# Nanobody substitutions at a bacterial methyltransferase interface

The target is a bacterial methylated-DNA--[protein]-cysteine S-methyltransferase.

Target sequence: MKLDKNIKIRPFAEQVYQITKKIKVGQVATYRQIAQAIGKPLAARAVGQVLHNNPFAPQVPCHRVIKSDGRLGGFARGSKKKLSLLRQEGIIIKNNSLDLNKYQAKL

Starting nanobody, numbered sequentially along the chain: QVQLVESGGGLVQAGGSLRLSCAASGYSISTYAMGWYRQAPGKERELVAGIGKSGSFTYYADSVKGRFTISRDNAKNTVYLQMNSLKPEDTAVYYCAALRPGSGTAAYWGQGTQVTVSS

Structure prediction before any mutation:
Amino acid sequence: MKLDKNIKIRPFAEQVYQITKKIKVGQVATYRQIAQAIGKPLAARAVGQVLHNNPFAPQVPCHRVIKSDGRLGGFARGSKKKLSLLRQEGIIIKNNSLDLNKYQAKL
Amino acid sequence: QVQLVESGGGLVQAGGSLRLSCAASGYSISTYAMGWYRQAPGKERELVAGIGKSGSFTYYADSVKGRFTISRDNAKNTVYLQMNSLKPEDTAVYYCAALRPGSGTAAYWGQGTQVTVSS
Repeated sequence: MKLDKNIKIRPFAEQVYQITKKIKVGQVATYRQIAQAIGKPLAARAVGQVLHNNPFAPQVPCHRVIKSDGRLGGFARGSKKKLSLLRQEGIIIKNNSLDLNKYQAKL
Repeated sequence: QVQLVESGGGLVQAGGSLRLSCAASGYSISTYAMGWYRQAPGKERELVAGIGKSGSFTYYADSVKGRFTISRDNAKNTVYLQMNSLKPEDTAVYYCAALRPGSGTAAYWGQGTQVTVSS
């Protein structure tokens, strides 16, 4: 049995964008959630690197991706911009943290 | 130096179709995510469609989803926008862009091509 030689592997970055695009206004997801959704559960740091270089912001909403402890984490356009975008979407943030139980999307 | 040149615009009746092309020179588009923007008179430039470096990821604005298709041919250094079921509100100058990593802005812009949809 031979594998189809024309099967193309989707780039990791583009898999990350596809999943991140599903996060709706007023919701967040964790880097780990995205890594799990693309079938690479140990790749949360790599997800963060991809989103740091996201060329489709804000249509691919990397500002909605946060750390598993509920902290906002880093953002290519600065932490103040990430905070501002999340608050405009109705998310309550205190001390750079939010309640994941309240806002976490299902991926 | 990078140049992006759009073509394929013109006048078309509502319900019609156009195919826009964006030929790049001076650099390989294979290293860029690419986008099509449009700007109607008195409005801000908006991203209409985007495509990842490999072509496996695409984005469409809600206003064009199901009607427009972005594609790329890296061997020809060209990006396309197939525009079907055109409406008068699609009337705009359409710009090809190479997208800047980490921001919602373009690194390079084309000169634009006019699309006019008559009722």

All structures and binding outcomes here are computed predictions, with no affinity measurements behind them.

## The CDR2 and CDR3 loops

S54F+S103Y is favored by the calculation over the starting design and becomes the parent. In CDR2, F54 gives up a side-chain hydrogen bond to target E14 but keeps the backbone one and lies against P11 and E14. In CDR3, Y103 reaches target A57, P58, K81 and L85, whereas serine only grazed the surface. The added ring contacts may outweigh the loss of binder G102's backbone bonds to target N53 and N54, though neither substitution is tested alone.

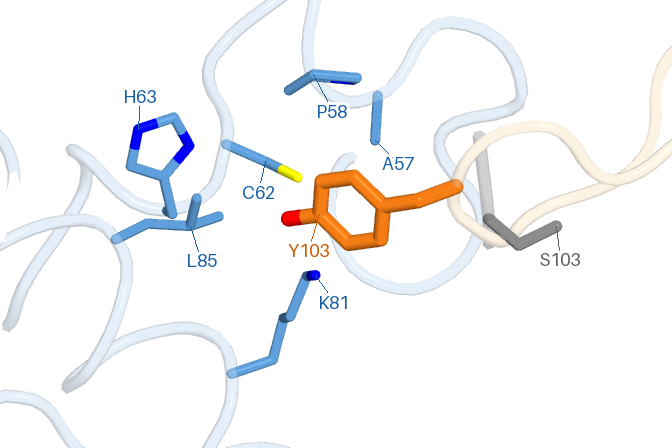
S103Y near target A57, P58, K81 and L85, with the old binder laid onto the new pose (old side chain gray, new orange, target blue). Here and below, any dashes link polar atoms that lie close in one sampled model; the text follows the consensus of the predictions, so the two can differ.

F54G+S56V scores far below the parent. Both CDR2 positions keep backbone bonds to target E14, but glycine loses the ring contacts with P11 and E14. Valine touches target R10 yet cannot replace the serine's hydrogen bond to E14. Neither side chain now engages that carboxylate, a likely source of the penalty.

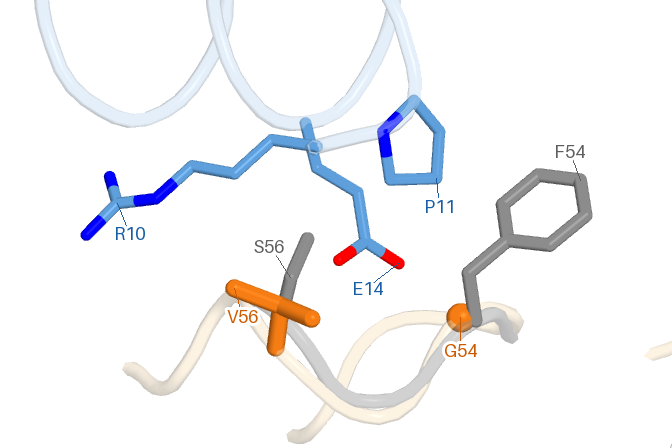
F54G+S56V beside target R10, P11 and E14.

S56W alone is expected to enhance affinity and is carried forward. It also removes the serine's bond to target E14, but the indole spreads across R10, P11, E14, Q15 and Q18 while the backbone bond persists. A broad ring can cover the aliphatic parts of these mostly polar side chains, which apparently more than repays the lost bond.

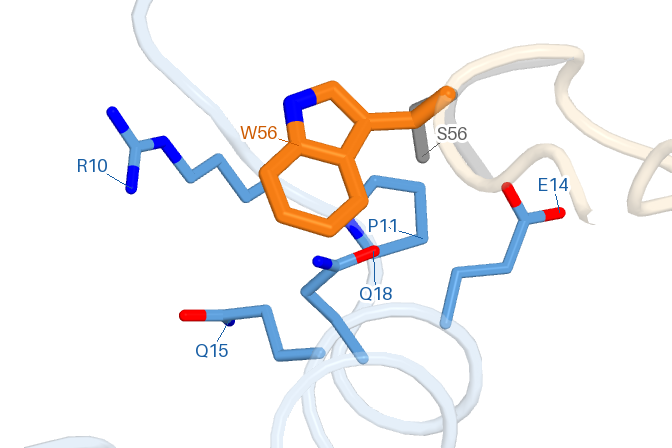
S56W with target R10, P11, E14, Q15 and Q18.

With F54S+W56I+A106P, the modelled interaction gets much weaker. S54 hydrogen-bonds to target E14, but I56 reaches only R10 and P11, and binder positions 53, 54 and 56 lose their backbone bonds to E14. Position 106 makes no steady contact before or after. New contacts from binder Y103 to target C62 and H63 do not appear to offset the loosened CDR2.

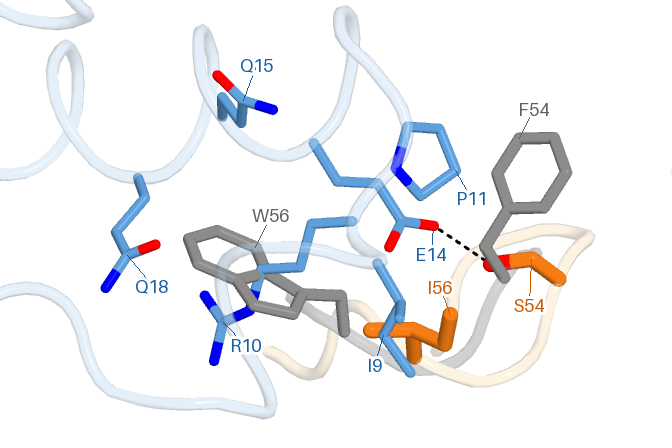
F54S+W56I near target R10, P11, E14, Q15 and Q18.

## The surface around target F56

Y59V is disfavored by the calculation. This CDR2 valine retains the contact with target Q59 and adds F56, and framework L47 gains contacts with both. However, binder F54 and W56 lose their backbone bonds to target E14. A large ring at position 59 may help seat the whole loop.

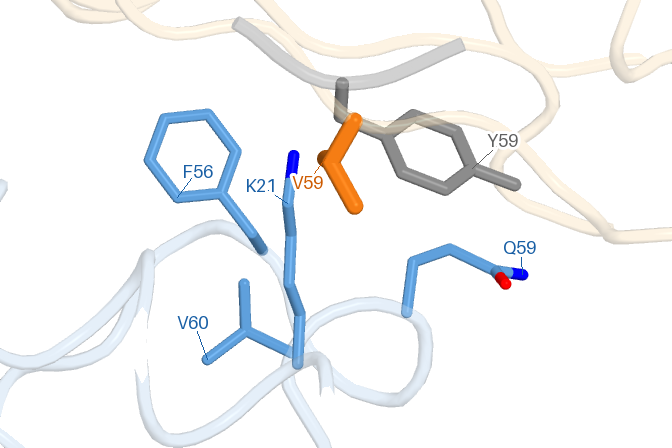
Y59V among target K21, F56, Q59 and V60.

G52S+T58R+Y103S is expected to reduce affinity sharply. In CDR2, S52 adds a hydrogen bond to target E14 and contact with F56, but R58 loses the threonine's backbone bond to K21, and binder K65 sits near that like-charged lysine. Binder W56 slips off target Q15 and Q18. S103 gives up the tyrosine's contacts, although the neighboring G102 regains its backbone bonds. The damage is too dispersed to assign to one substitution.

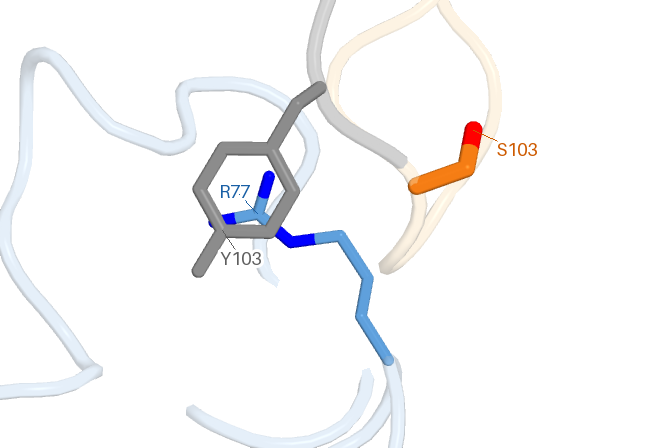
Y103S with target R77, the old binder laid onto the new pose.

G52D+F54L+L99H falls far below the parent in the calculation, and no reliable complex is predicted. In the parent, G52 lies close to target E14 and F56, F54 covers P11 and E14, and CDR3 residue L99 rests against target F56. Aspartate could crowd and repel E14, while histidine makes a hydrophobic contact more polar, but both explanations are inferences.

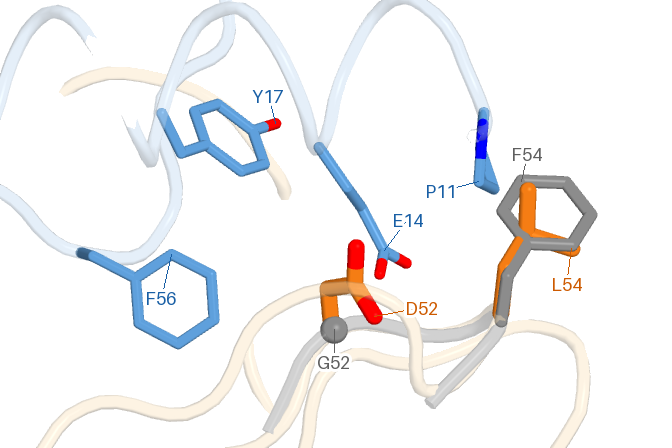
G52D+F54L laid onto the parent's pose near target P11, E14, Y17 and F56.

G50R+F57L+Y103K is strongly disfavored, again without a dependable binding geometry. The parent's F57 is central to CDR2, contacting target E14, Y17, Q18, K21, F56 and V60, and leucine probably fills this site less well. Arginine may not fit where G50 skims target F56, and K103 would bring a positive charge toward target K81.

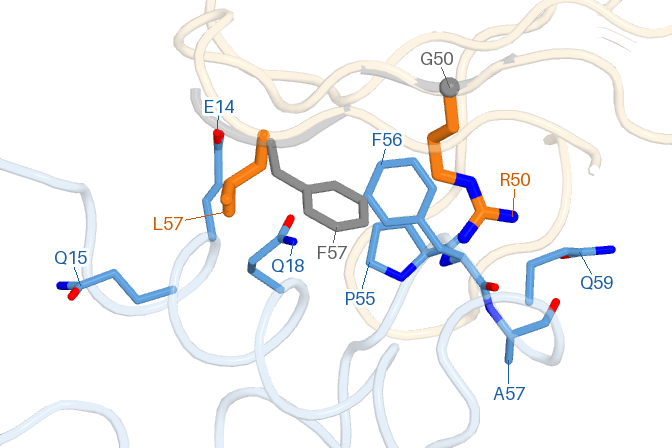
G50R+F57L laid onto the parent's pose near target E14, Q18, F56 and Q59.

## CDR3 and the target loop near P55

R100I leaves predicted affinity essentially unchanged, and the parent is retained. Both side chains only brush target P55, so this CDR3 position seems to gain little from either charge or hydrophobicity.

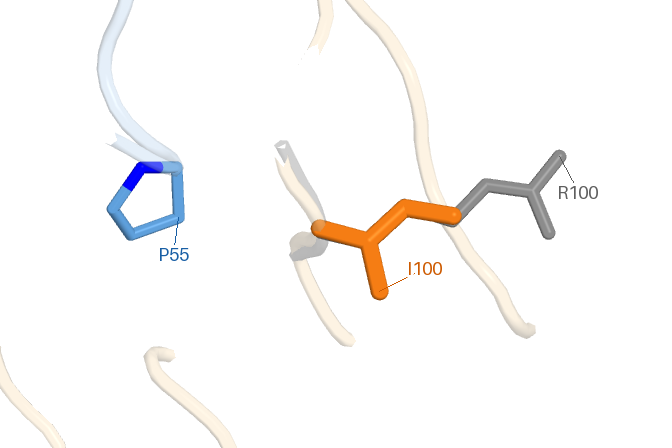
R100I beside target P55.

G55K+P101E weakens the modelled interaction. CDR2 position 55 stays marginal to target E14, so the lysine gains no salt bridge. Glutamate loses the proline's close contact with target N53. Although binder G102 gains a backbone bond to N53, Y103 loses target A57, P58 and K81, suggesting that the CDR3 tip is displaced.

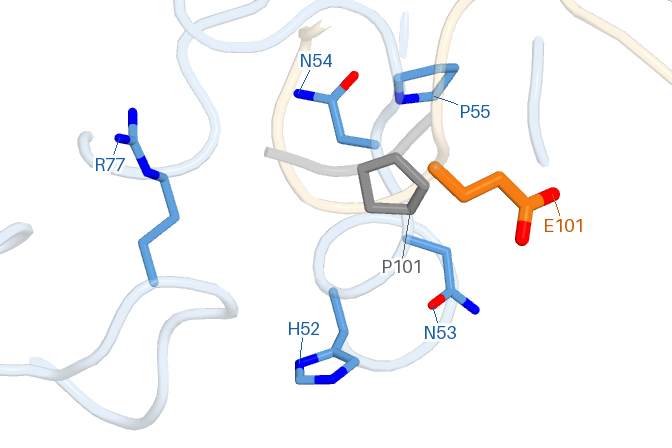
P101E near target N53, N54 and P55.

A33L+L99I scores far below the parent and yields no trustworthy pose. In the parent, A33 of CDR1 fits against target P55 and F56, and L99 meets the same phenylalanine. Both replacements are hydrophobic, so the likelier problem is shape: leucine is bulkier than alanine, and isoleucine branches closer to the backbone than leucine.

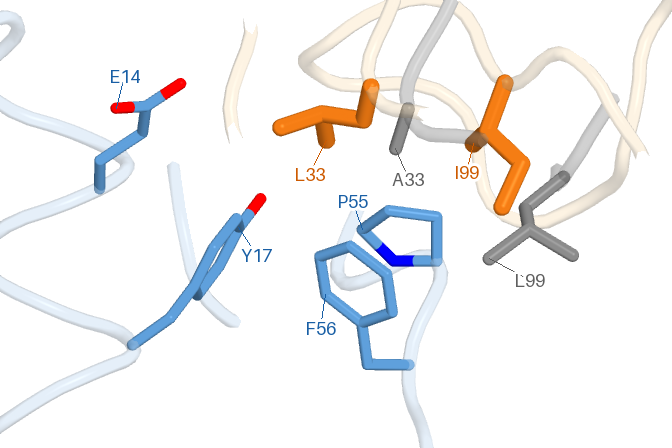
A33L+L99I near target P55 and F56.

I51V+R100S scores level with the parent and is not adopted. CDR2 position 51 remains only lightly in touch with target F56, and S100 just skims N54 and P55. Shortening these side chains removes no substantial contact, consistent with peripheral roles.

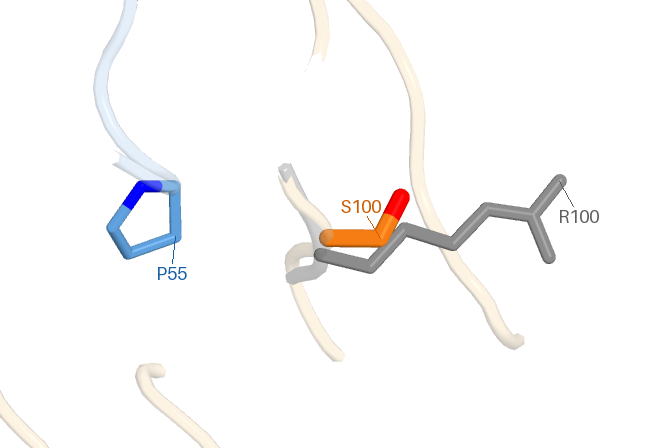
R100S beside target P55.

W56F+Y103S is expected to reduce affinity. The binder's new phenylalanine keeps target R10, P11 and the backbone bond to E14, but lacks the indole's side-chain contacts with E14, Q15 and Q18. S103 again trades the tyrosine's contacts for backbone bonds from G102 to target N53 and N54. Both positions cover less surface, and their costs cannot be separated.

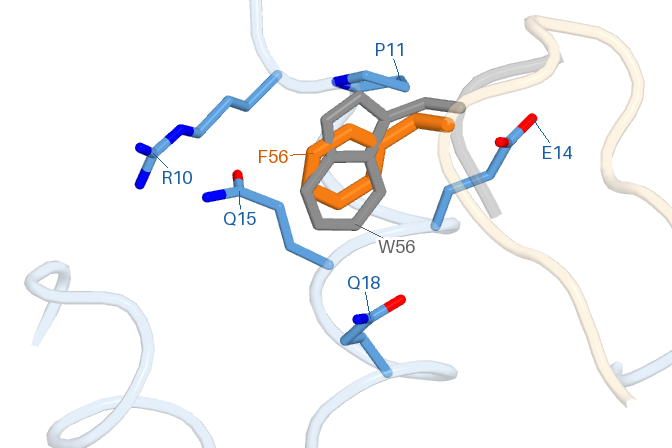
W56F with target R10, P11, E14, Q15 and Q18.

P101L makes no appreciable difference to the calculation, so the parent stands. Leucine preserves the contact with target N53, and binder Y103 gains a backbone bond to target A57. The proline ring thus appears dispensable when another nonpolar side chain takes its place.

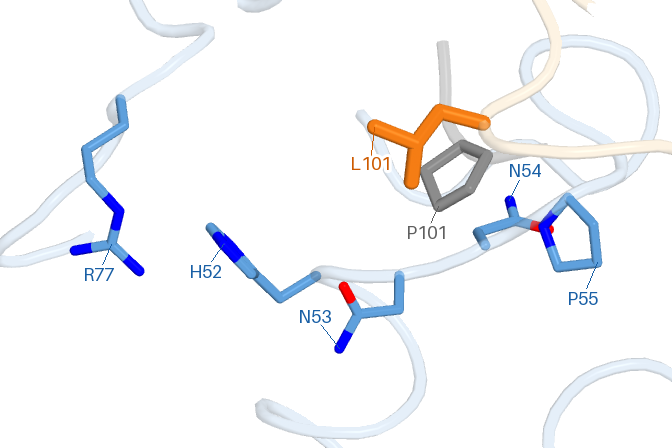
P101L near target N53, N54 and P55.

## Contacts near target E14 and the CDR3 tip

For W56E+G102Y, the modelled interaction gets far weaker. Y102 forms a backbone bond with target N54 and reaches C62 and G78, well beyond the glycine's slight contacts. E56, however, abandons the tryptophan's patch and brings a negative charge toward the region of target E14. The pose shifts, separating binder A33 from target F56 and binder F54 from P11, and breaking binder K53's bond to E14.

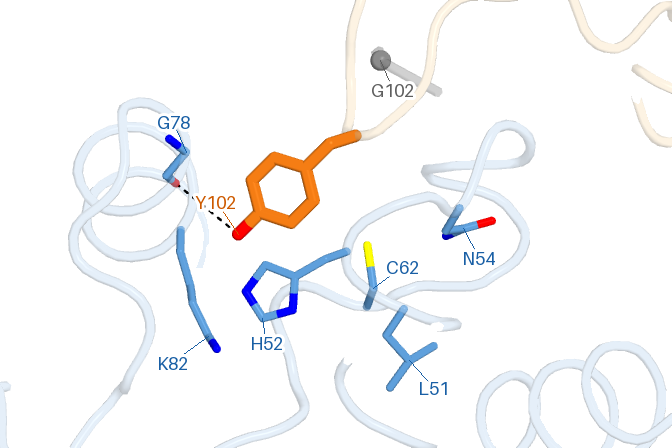
G102Y near target N54, C62 and G78.

F54S+G55P+L99S is heavily disfavored, and the calculation finds no convincing pose. Proline at position 55 may distort the turn that presents the CDR2 backbone to target E14. The serines remove the side chains that covered target P11 and E14 (position 54) and target F56 (position 99). Which change dominates is unresolved.

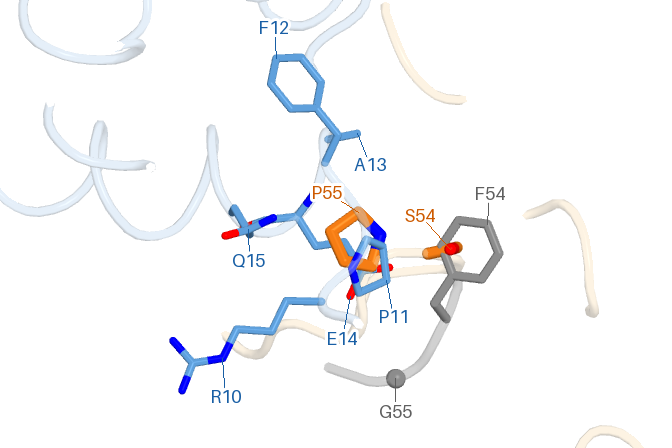
F54S+G55P laid onto the parent's pose near target R10, P11 and E14.

F54S+Y59W+R100S scores above the parent and replaces it. S54 restores its side-chain hydrogen bond to target E14 while keeping the backbone bond and the P11 contact, although binder W56 no longer meets P11. W59 lies against target Q59 as tyrosine did, and S100 remains peripheral. The restored bond or the larger ring may supply the gain, but neither is isolated. Serine at 54 is evidently compatible with the site, despite its presence in earlier disfavored variants.

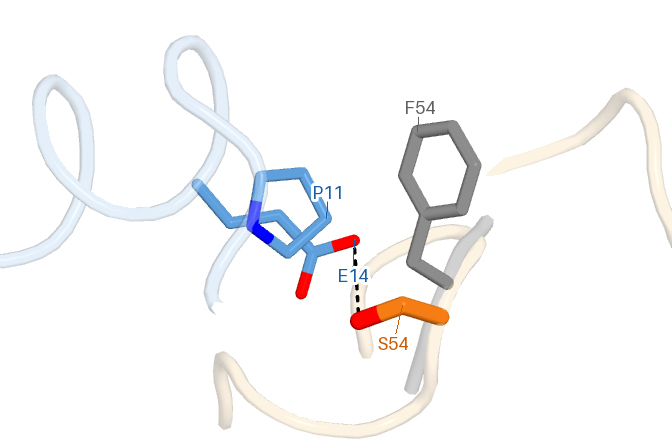
F54S beside target P11 and E14.

Y103H is expected to leave affinity about the same, and tyrosine is kept. Histidine holds target A57, P58 and K81 but loses F75 and L85, which tyrosine reaches in this parent. The contacts shared by both rings may therefore matter most.

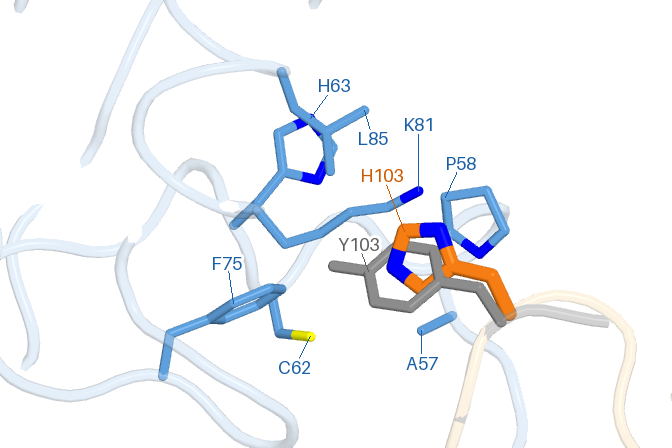
Y103H among target A57, P58, F75, K81 and L85.

G50A+G52E scores far below the parent, with no credible complex predicted. Both CDR2 glycines sit near target F56, and G52 also borders E14. Added side chains may crowd this space, and glutamate, like the earlier aspartate, would put one carboxylate beside another.

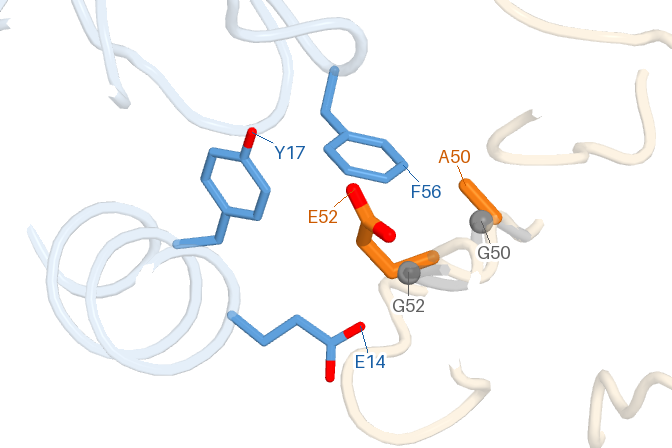
G50A+G52E laid onto the parent's pose near target E14, Y17 and F56.

## The overall interface

The best design carries S56W+Y59W+R100S+S103Y, with position 54 back to its original serine. It scores far above the starting nanobody, and its interface is predicted with confidence.

Final sequence: QVQLVESGGGLVQAGGSLRLSCAASGYSISTYAMGWYRQAPGKERELVAGIGKSGWFTWYADSVKGRFTISRDNAKNTVYLQMNSLKPEDTAVYYCAALSPGYGTAAYWGQGTQVTVSS

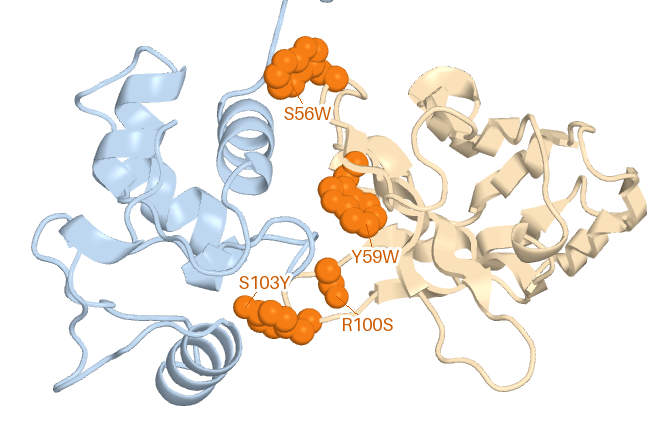
The final complex, with the target pale blue, the binder pale orange and side chains that differ from the start as orange spheres.

The predictions favor a CDR2 that holds target E14 through backbone bonds from binder positions 53, 54, 56 and 57, with serine or phenylalanine at 54. Tryptophan at 56, covering target R10, E14, Q15 and Q18, is the one gain isolated by a single substitution. The favored designs retain F57 against the target helix and F56, T58 bonded to target K21, and a large aromatic residue at 59 against target Q59.

Elsewhere, the calculation favors keeping binder A33 and L99 against target F56, proline or leucine at 101 against target N53, and tyrosine or histidine at 103 against target A57, P58 and K81. Position 100 tolerates varied side chains.

The predictions argue against smaller side chains at 56 or 59 and loss of the ring at 103. They also discourage replacing the glycines at 50, 52 and 55, especially with acidic residues at 52 beside target E14, although those substitutions appear only in combinations. Across the variants, new contacts generally fail to pay when they come with a looser hold on target E14.